Side-chain swaps in a nanobody modelled against a Niabella HPt domain

A helical tyrosine, approached by two nanobody loops in the starting model, was the most distinctive residue of the site. It belonged to the target, an HPt domain-containing protein from Niabella, of which the sequence below may be a single domain.

Target sequence: MLATMTEPVLHNAETPYNSLDYLKDLLGNDANAVNDILNEIKVQWQEDRLHLGQAVAATDLEEVKRLLHRIKSTFSPLGPGHVLYLGVVTNGESFLEKRGSLSGDQDYWQKFMEDTEQMVGALPKEAH

Starting nanobody (VHH) sequence: QVQLVESGGGLVQAGGSLRLSCAASGSISDFDDLGWYRQAPGKQRELVATILGRGAIKYADSVKGRFTISRDNAKNTVYLQMNSLKPEDTAVYYCRHVVVRFGSYDDYWGQGTQVTVSS

Folding the sequences together gives this model.
Amino acid sequence: MLATMTEPVLHNAETPYNSLDYLKDLLGNDANAVNDILNEIKVQWQEDRLHLGQAVAATDLEEVKRLLHRIKSTFSPLGPGHVLYLGVVTNGESFLEKRGSLSGDQDYWQKFMEDTEQMVGALPKEAH
Amino acid sequence: QVQLVESGGGLVQAGGSLRLSCAASGSISDFDDLGWYRQAPGKQRELVATILGRGAIKYADSVKGRFTISRDNAKNTVYLQMNSLKPEDTAVYYCRHVVVRFGSYDDYWGQGTQVTVSS
């Protein structure tokens, strides 16, 4: 068995982006595949938003933590520098870690969901 | 640091099957983007199959219906089941793991495994 290690290519996002370049690279610039994944992201987000709203309303801290992790996975195909992914990390997970509870934050989480929804709606469609 | 080891390649007659494995030395996260790519002599490397994010799977049109990508998180392994192989599938097959971090990512490639489909 021949095992060859190559140095990983480290990619740092110096500026948050909303482009699809990361996803296009993963999918070999196949426009149909890109559009299918974008549709899947949109569908998954609709389900995630519903469940997150319910968990916030129920003040279910552990479920909110679980859902934020899930939502991060929903957006990860866009890349770790994409505004959707970074929004979950910073405005979702990091915020909740600092707060340690959901108490008094219902309006914050409503705003978070609305801002995320707006960014999802702004995702472009790729032409053939 | 992640090491990727492909196995399962070889010589097979057209119509046959092979199963490729890509074992990772570290844990695979739900955030990792996983895939198989191939490069035939004189051609550019091309997508074969991916598993992205929360399990969204895409195949290249040329392999759709014949190849199946899967993963086993307990074994940190990604598989490519290749059925109904054609001579056109002859290539070096590479697995790829993109490990997602805060504000960055690491892009790992395996060394490749040769698949040769004889007519």

Every structure described here, and every rise or fall in binding, was computed rather than measured. Residues are numbered sequentially along each chain, not by an antibody scheme.

At the start, that tyrosine, target Tyr22, met binder Asp33 from CDR1 and Val98 and Tyr105 from CDR3. CDR2 lay across the target's helices, while CDR3 made backbone hydrogen bonds with its N-terminal strand. Each variant was built on the best design so far, called the template, and compared with it.

(1) Phe31Gln and Arg96His sent computed binding down sharply and were discarded. In CDR1, Phe31 had rested against target His69, Lys72 and Ser73, and in CDR3, Arg96 had formed a salt bridge with target Asp25. The variant could not be placed reliably on the target. Glutamine offers less nonpolar surface, and histidine is short and mostly neutral, so either swap may have removed an anchor.

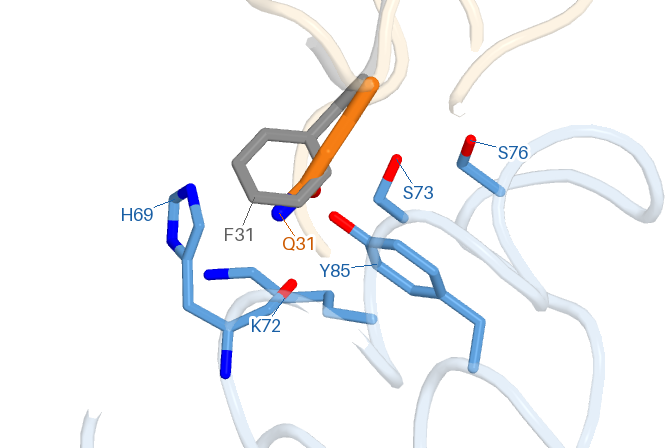
Phe31Gln overlaid on the template's pose near target His69, Lys72 and Ser73, with the old side chain gray, the new one orange and target residues blue. Dashes in these pictures mark polar contacts in a single prediction; the description keeps to bonds found in a majority of the models.

(2) Three CDR3 swaps, Val98Thr, Gly103Leu and Tyr108Val, scored far below the template. Binder Val98 had contacted target Tyr22, Gly103 had made a backbone hydrogen bond with target Ala13, and Tyr108 had covered target Pro8. No dependable model of the complex emerged. Losing glycine's flexibility may have distorted the loop, although poorer packing at the other two positions was equally plausible.

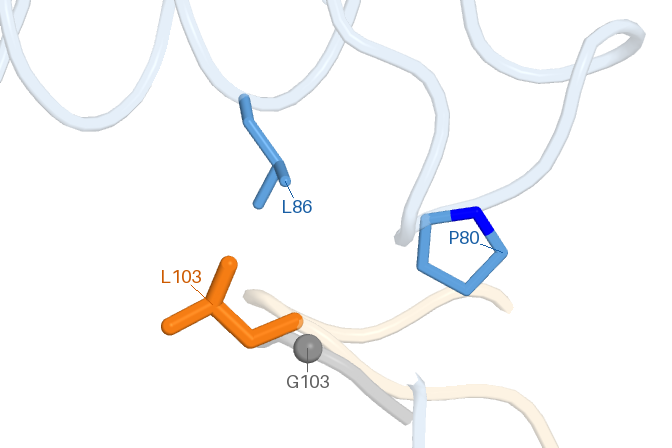
Gly103Leu overlaid on the template's pose, with target Pro80 and Leu86.

(3) Leu52Tyr with Asp107Thr was predicted to impair binding. Leu52 in CDR2 had occupied a hydrophobic patch formed by target Leu26, Leu27, Ile37 and Pro77, while the backbone of Asp107 in CDR3 had paired with target Val9. The new binding mode was uncertain, but a larger ring with a polar tip may have fitted that patch poorly.

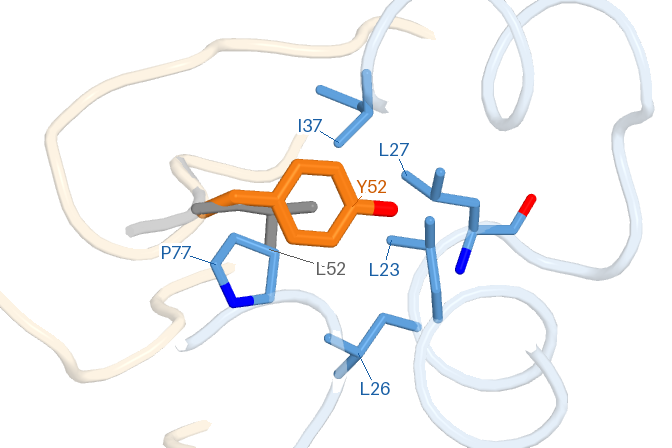
Leu52Tyr superimposed on the template's pose among target Leu26, Leu27, Ile37 and Pro77.

(4) With Ala56Ile and Lys58Asn, both in CDR2, computed binding went up, and this variant became the template. Ala56 had scarcely reached target Ile37 and Glu40, whereas isoleucine packed against both and against target Gln44. Asn58 gave up the lysine's salt bridge with target Asp36 and only grazed target Leu27 and Ala33. Fuller packing at position 56 may have outweighed that loss, but the swaps were not tested separately.

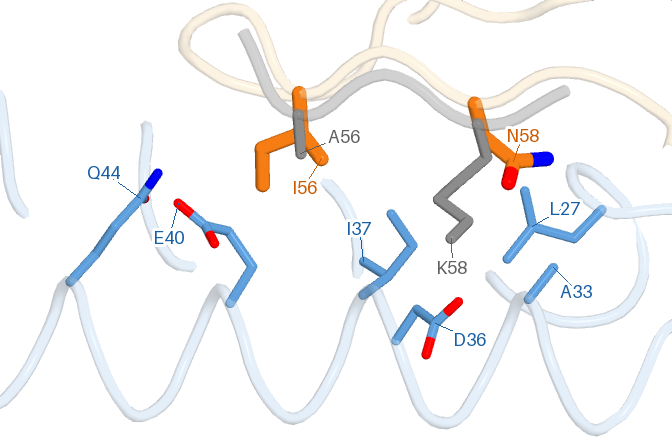
Lys58Asn and Ala56Ile with target Leu27, Ala33, Asp36, Ile37, Glu40 and Gln44.

(5) The variant carrying Leu52Ala and Tyr105Leu was predicted to bind much more weakly. Binder Leu52 had touched target Ile37 and Pro77. Binder Tyr105 had hydrogen-bonded to target His11 and lain against it, as well as against target Tyr22 and Pro80. No trustworthy pose was found, possibly because shrinking both side chains loosened two separate regions at once.

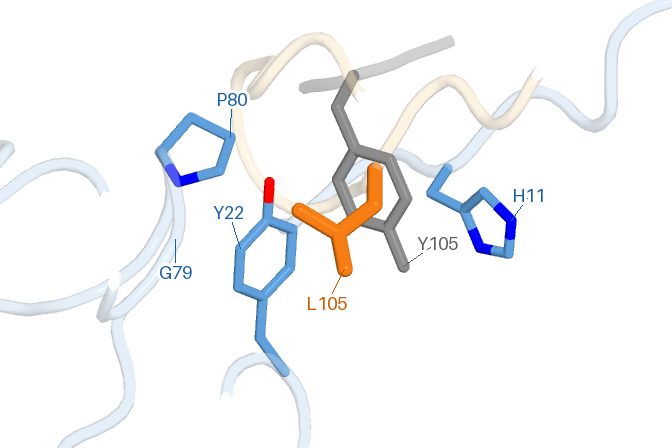
Tyr105Leu overlaid on the template's pose beside target His11, Tyr22 and Pro80.

(6) Phe31Tyr and Arg101Phe came out behind in the prediction. Tyr31 kept the phenylalanine's packing and added hydrogen bonds to target His69 and Lys72, plus a backbone hydrogen bond with target Ser76. In CDR3, position 101 made only glancing contact with target Pro80 and Tyr85 before and after, and lost a faint one with target Leu10. These contacts did not explain the decline.

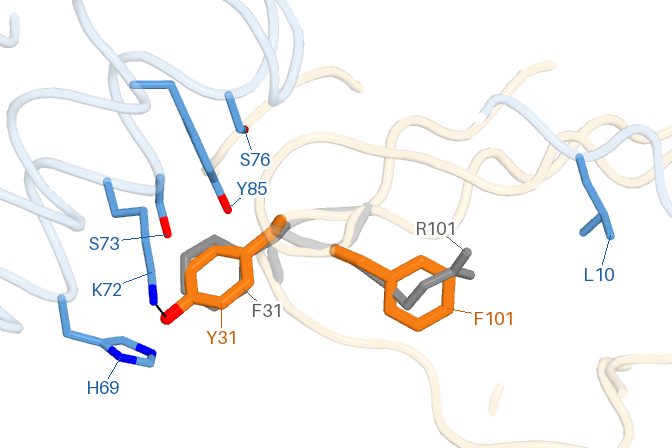
Phe31Tyr and Arg101Phe with target Leu10, His69, Lys72, Ser76 and Tyr85.

(7) Ile56Arg and Asp107Phe scored far below the template. Binder Ile56 had packed against target Ile37, Glu40 and Gln44, and Asp107 had paired with the backbone of target Val9, close to the like-charged target Asp25. The variant had no reliable placement. Any relief of that repulsion may have been outweighed by a long, charged side chain at 56 or a bulky ring at 107.

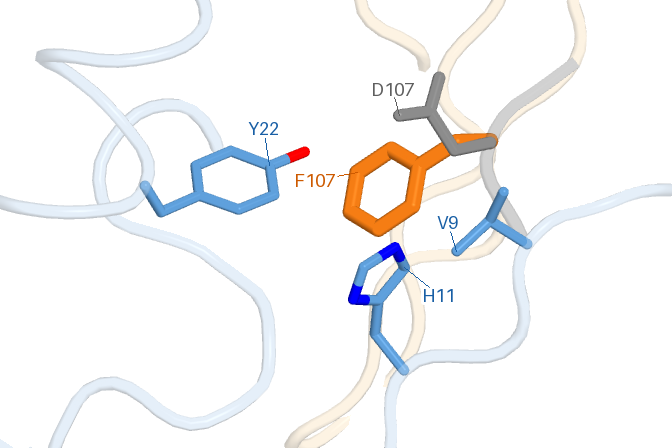
Asp107Phe superimposed on the template's pose near target Val9, His11 and Tyr22.

(8) Computed binding went down steeply with Asp33Glu and Val100Leu. Binder Asp33 had hydrogen-bonded to target Tyr22 and touched target Leu26, while Val100 in CDR3 had sat against target Pro80 and Tyr85. Each swap preserved the chemistry and added just one carbon, yet no convincing complex was obtained. This suggested that at least one position had little room for extra length.

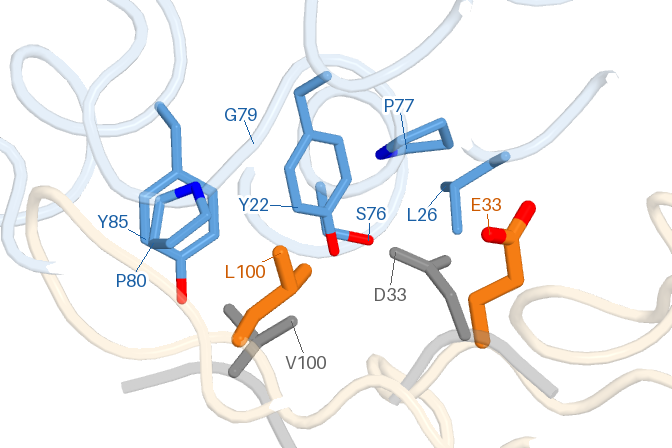
Asp33Glu and Val100Leu overlaid on the template's pose, with target Tyr22, Leu26, Pro80 and Tyr85.

(9) Arg96Tyr with Tyr108Val was predicted to impair binding severely. Tyrosine could not reproduce the arginine's salt bridge with target Asp25, and valine offered no ring to lay over target Pro8. The new contacts could not be established. Both positions had also changed in earlier variants that fared badly, which hinted that the charge pair, the ring or both mattered.

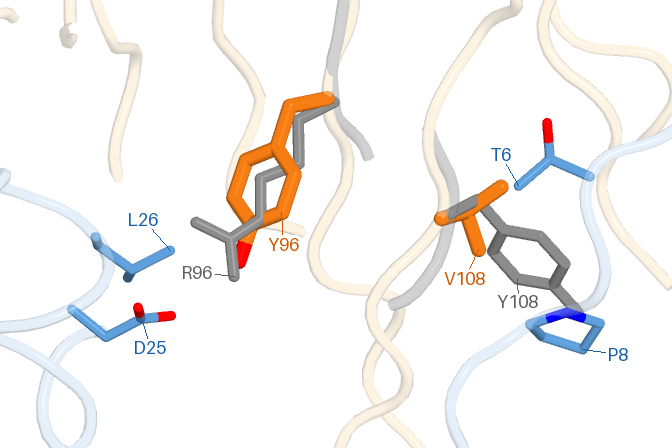
Arg96Tyr and Tyr108Val placed on the template's pose near target Pro8, Asp25 and Leu26.

(10) Ile56Leu, Phe102Val and Tyr105Asp came out far ahead in the prediction, and all three entered the template. Leu56 retained the contacts with target Ile37, Glu40 and Gln44. In CDR3, Val102 still met target Leu86 and Val89 but no longer reached Thr90, and Asp105 kept none of the tyrosine's contacts. Elsewhere, binder Phe31 gained a backbone hydrogen bond with target Ser76, while binder Leu52 and Asp106 drew away from target Ile37 and Leu10, respectively. Contacts were mostly lost, so they did not account for the gain.

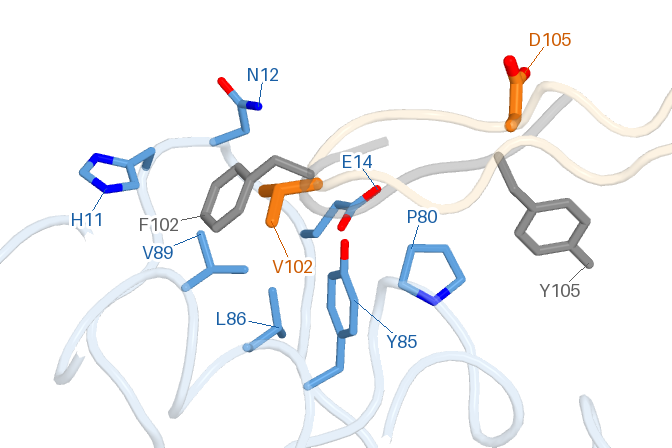
Tyr105Asp and Phe102Val with target His11, Pro80, Leu86 and Val89.

(11) Asp30Ser and Ser104Asn scored far below the new template. Asp30 in CDR1 had only brushed target Ser73, as Ser104 in CDR3 had target Pro80, and neither replacement held a stable contact. However, binder Phe31 lost its hold on target Lys72 and Ser76, and binder Leu52 shifted from target Leu26 to Leu27 and Ile37. The cost may therefore have been indirect, arising from how the loops sat.

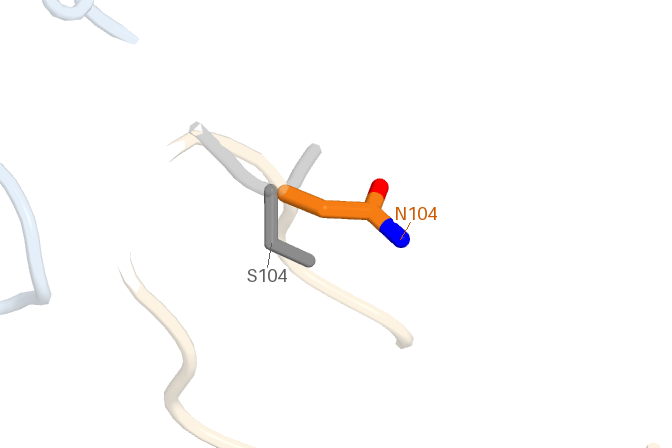
Ser104Asn, with no target residue near enough to be drawn.

(12) With Leu52Lys and Ser104Ala, the nanobody was predicted to bind much more weakly. Binder Leu52 had lain against target Leu26 and Pro77, whereas Ser104 had hardly touched the target. The variant gave no dependable pose. Burying a charge in the hydrophobic patch was a likely penalty, though an effect of Ala104 on the loop could not be excluded.

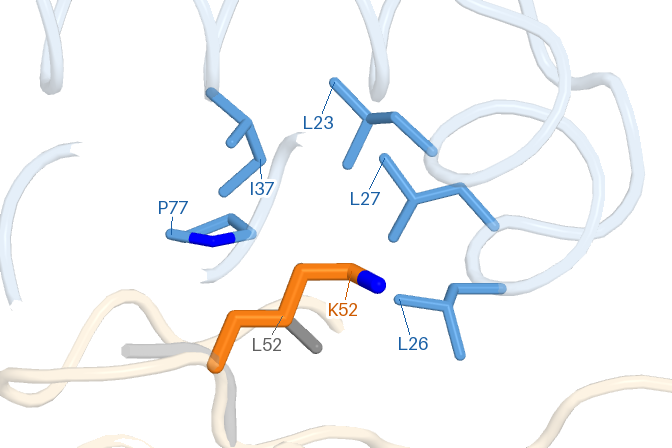
Leu52Lys overlaid on the template's pose among target Leu26, Leu27, Ile37 and Pro77.

(13) Computed binding went down with the CDR2 swaps Arg54Tyr and Leu56Phe. Arg54 had made a salt bridge with target Asp48 and a hydrogen bond to target Thr74. Tyrosine lost both, keeping only the packing against target Arg70 and Ser73. Phe56 left target Ile37 but newly reached target Ile41, Thr74 and Pro77. The ring's broader reach may not have repaid the lost polar interactions.

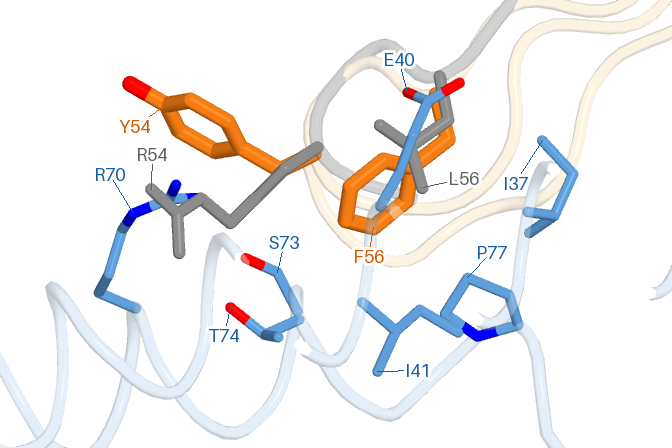
Leu56Phe and Arg54Tyr with target Ile37, Ile41, Arg70, Ser73, Thr74 and Pro77.

(14) Asp33Gly and Val102Leu came out behind in the prediction. Glycine removed the hydrogen bond to target Tyr22 and the contact with target Leu26, and binder Val98 also parted from that tyrosine. Leu102, although larger than valine, only skimmed target Leu86 and Val89. New contacts from binder Arg54 to target Gln44 and from binder Leu56 to target Ile41 apparently did not compensate.

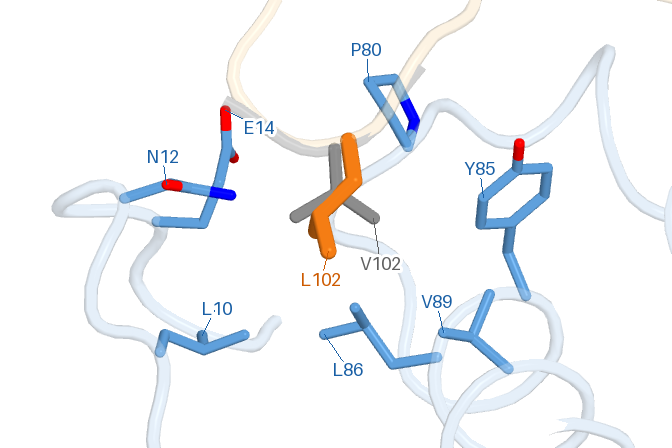
Val102Leu with target Glu14, Pro80, Leu86 and Val89.

(15) Phe31Leu and Asp105Tyr were predicted to improve binding and were carried forward. The restored Tyr105 recovered its hydrogen bonds with target His11 and its packing against target His11, Tyr22 and Pro80. Leu31 sat against target Lys72, Ser73 and Ser76, leaving target His69 to hydrogen-bond with binder Asp30. Binder Arg101 gained a backbone hydrogen bond with target Tyr85, and binder Leu52 traded target Leu26 for Ile37. Either the returning ring or a closer CDR1 fit could have produced the gain.

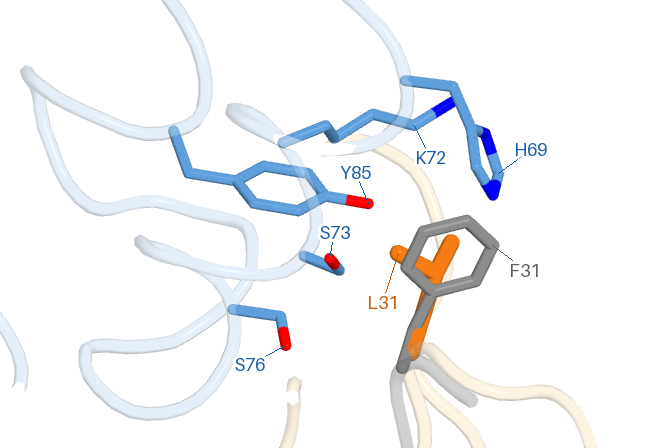
Phe31Leu with target His69, Lys72, Ser73 and Ser76.

(16) Thr50Leu with Tyr108Phe scored above the template and replaced it. Thr50 in CDR2 had made only marginal contact with target Leu26 and Leu27, whereas the longer, nonpolar leucine packed against both. Phe108 covered target Pro8 as tyrosine had, so that contact did not need the hydroxyl. Better coverage of the leucine pair seemed the likelier cause, although it was not isolated.

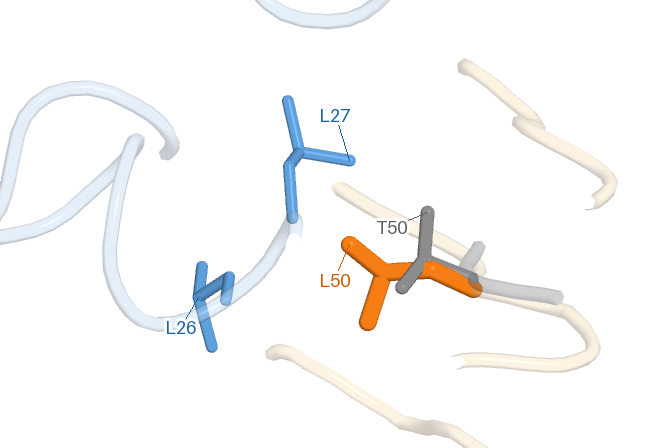
Thr50Leu beside target Leu26 and Leu27.

(17) Leu31Asn, Arg54Glu and Tyr105Trp drove computed binding far down. Asn31 lost the leucine's packing and merely brushed target Ser73. Glu54 lost the bonds to target Asp48 and Thr74, and its negative charge presumably suited that aspartate poorly. Trp105 kept the tyrosine's packing and backbone pairing and reached target Tyr17, but lacked the additional hydrogen bond to target His11. Binder Val100 and Arg101 also lost contact with target Tyr85, leaving several possible causes.

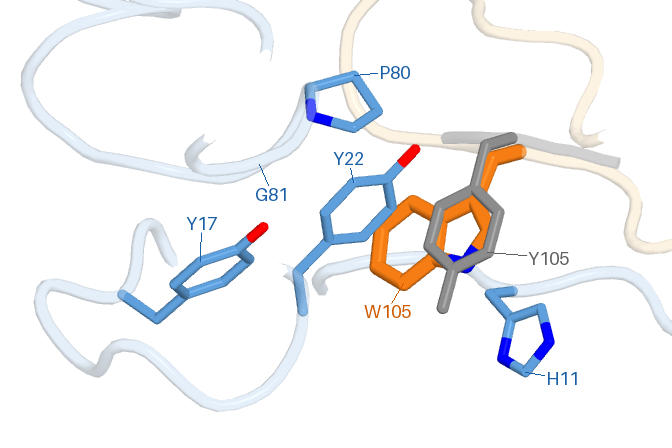
Tyr105Trp with target His11, Tyr17, Tyr22 and Pro80.

(18) Leu50Ile and Gly53Met, both in CDR2, were predicted to impair binding greatly. Ile50 still touched target Leu26 but no longer Leu27. Gly53 had lain just within reach of target Ser73, Ser76 and Pro77, and methionine now packed against the first of these. Binder Arg54 gained a hydrogen bond to target Gln44, but binder Leu31 lost target Ser76, and binder Asp33 lost its hydrogen bond to target Tyr22. The added bulk may have wedged CDR1 away.

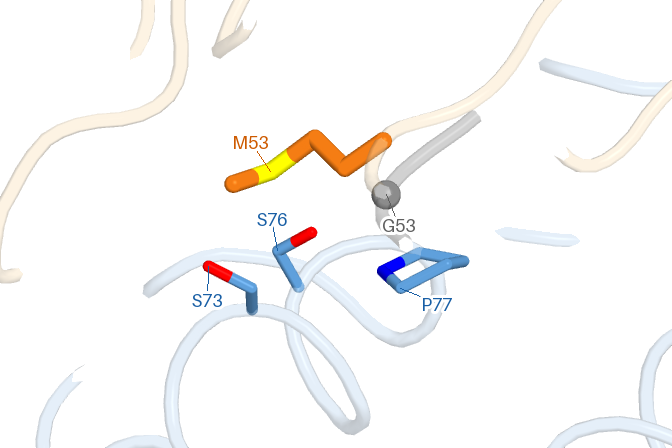
Gly53Met with target Ser73, Ser76 and Pro77.

Variant 16 was the best design overall, with a confidently modelled interface and predicted binding far above that of the starting nanobody. It carried Phe31Leu, Thr50Leu, Ala56Leu, Lys58Asn, Phe102Val and Tyr108Phe.

Final sequence: QVQLVESGGGLVQAGGSLRLSCAASGSISDLDDLGWYRQAPGKQRELVALILGRGLINYADSVKGRFTISRDNAKNTVYLQMNSLKPEDTAVYYCRHVVVRVGSYDDFWGQGTQVTVSS

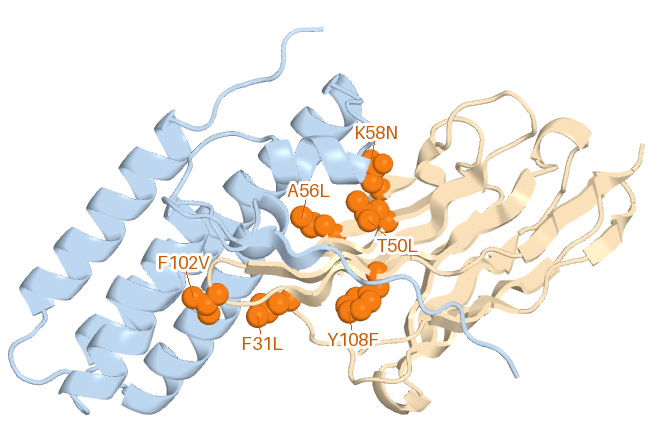
The whole final complex, with the target pale blue, the binder pale orange and the side chains that differ from the start shown as orange spheres.

Because swaps were always made in groups, the target's preferences at single positions remained inferences. Against its helices, the predictions favored medium-sized aliphatic side chains: binder Leu50 on target Leu26 and Leu27, Leu52 on target Ile37 and Pro77, Leu56 along target Ile37, Glu40 and Gln44, and Leu31 by target Lys72, Ser73 and Ser76. Around these, they favored keeping the polar links from binder Asp33 to target Tyr22, Arg54 to target Asp48 and Thr74, Arg96 to target Asp25, and Asp30 to target His69. The salt bridge from binder position 58 appeared dispensable.

In CDR3, the predictions favored compact valines at 98, 100 and 102, an aromatic ring at 108 over target Pro8, and backbone pairing with target Val9, His11 and Ala13. Tyrosine at 105 fitted among target His11, Tyr22 and Pro80, although one large predicted gain came without it. The changes to avoid were those seen in variants with lower computed binding: large side chains in place of binder Gly53 or Gly103, a charged, aromatic or very small residue at 52, a longer or absent side chain at 33, loss of the arginine at 54 or 96, and swaps at the seemingly peripheral Asp30 and Ser104.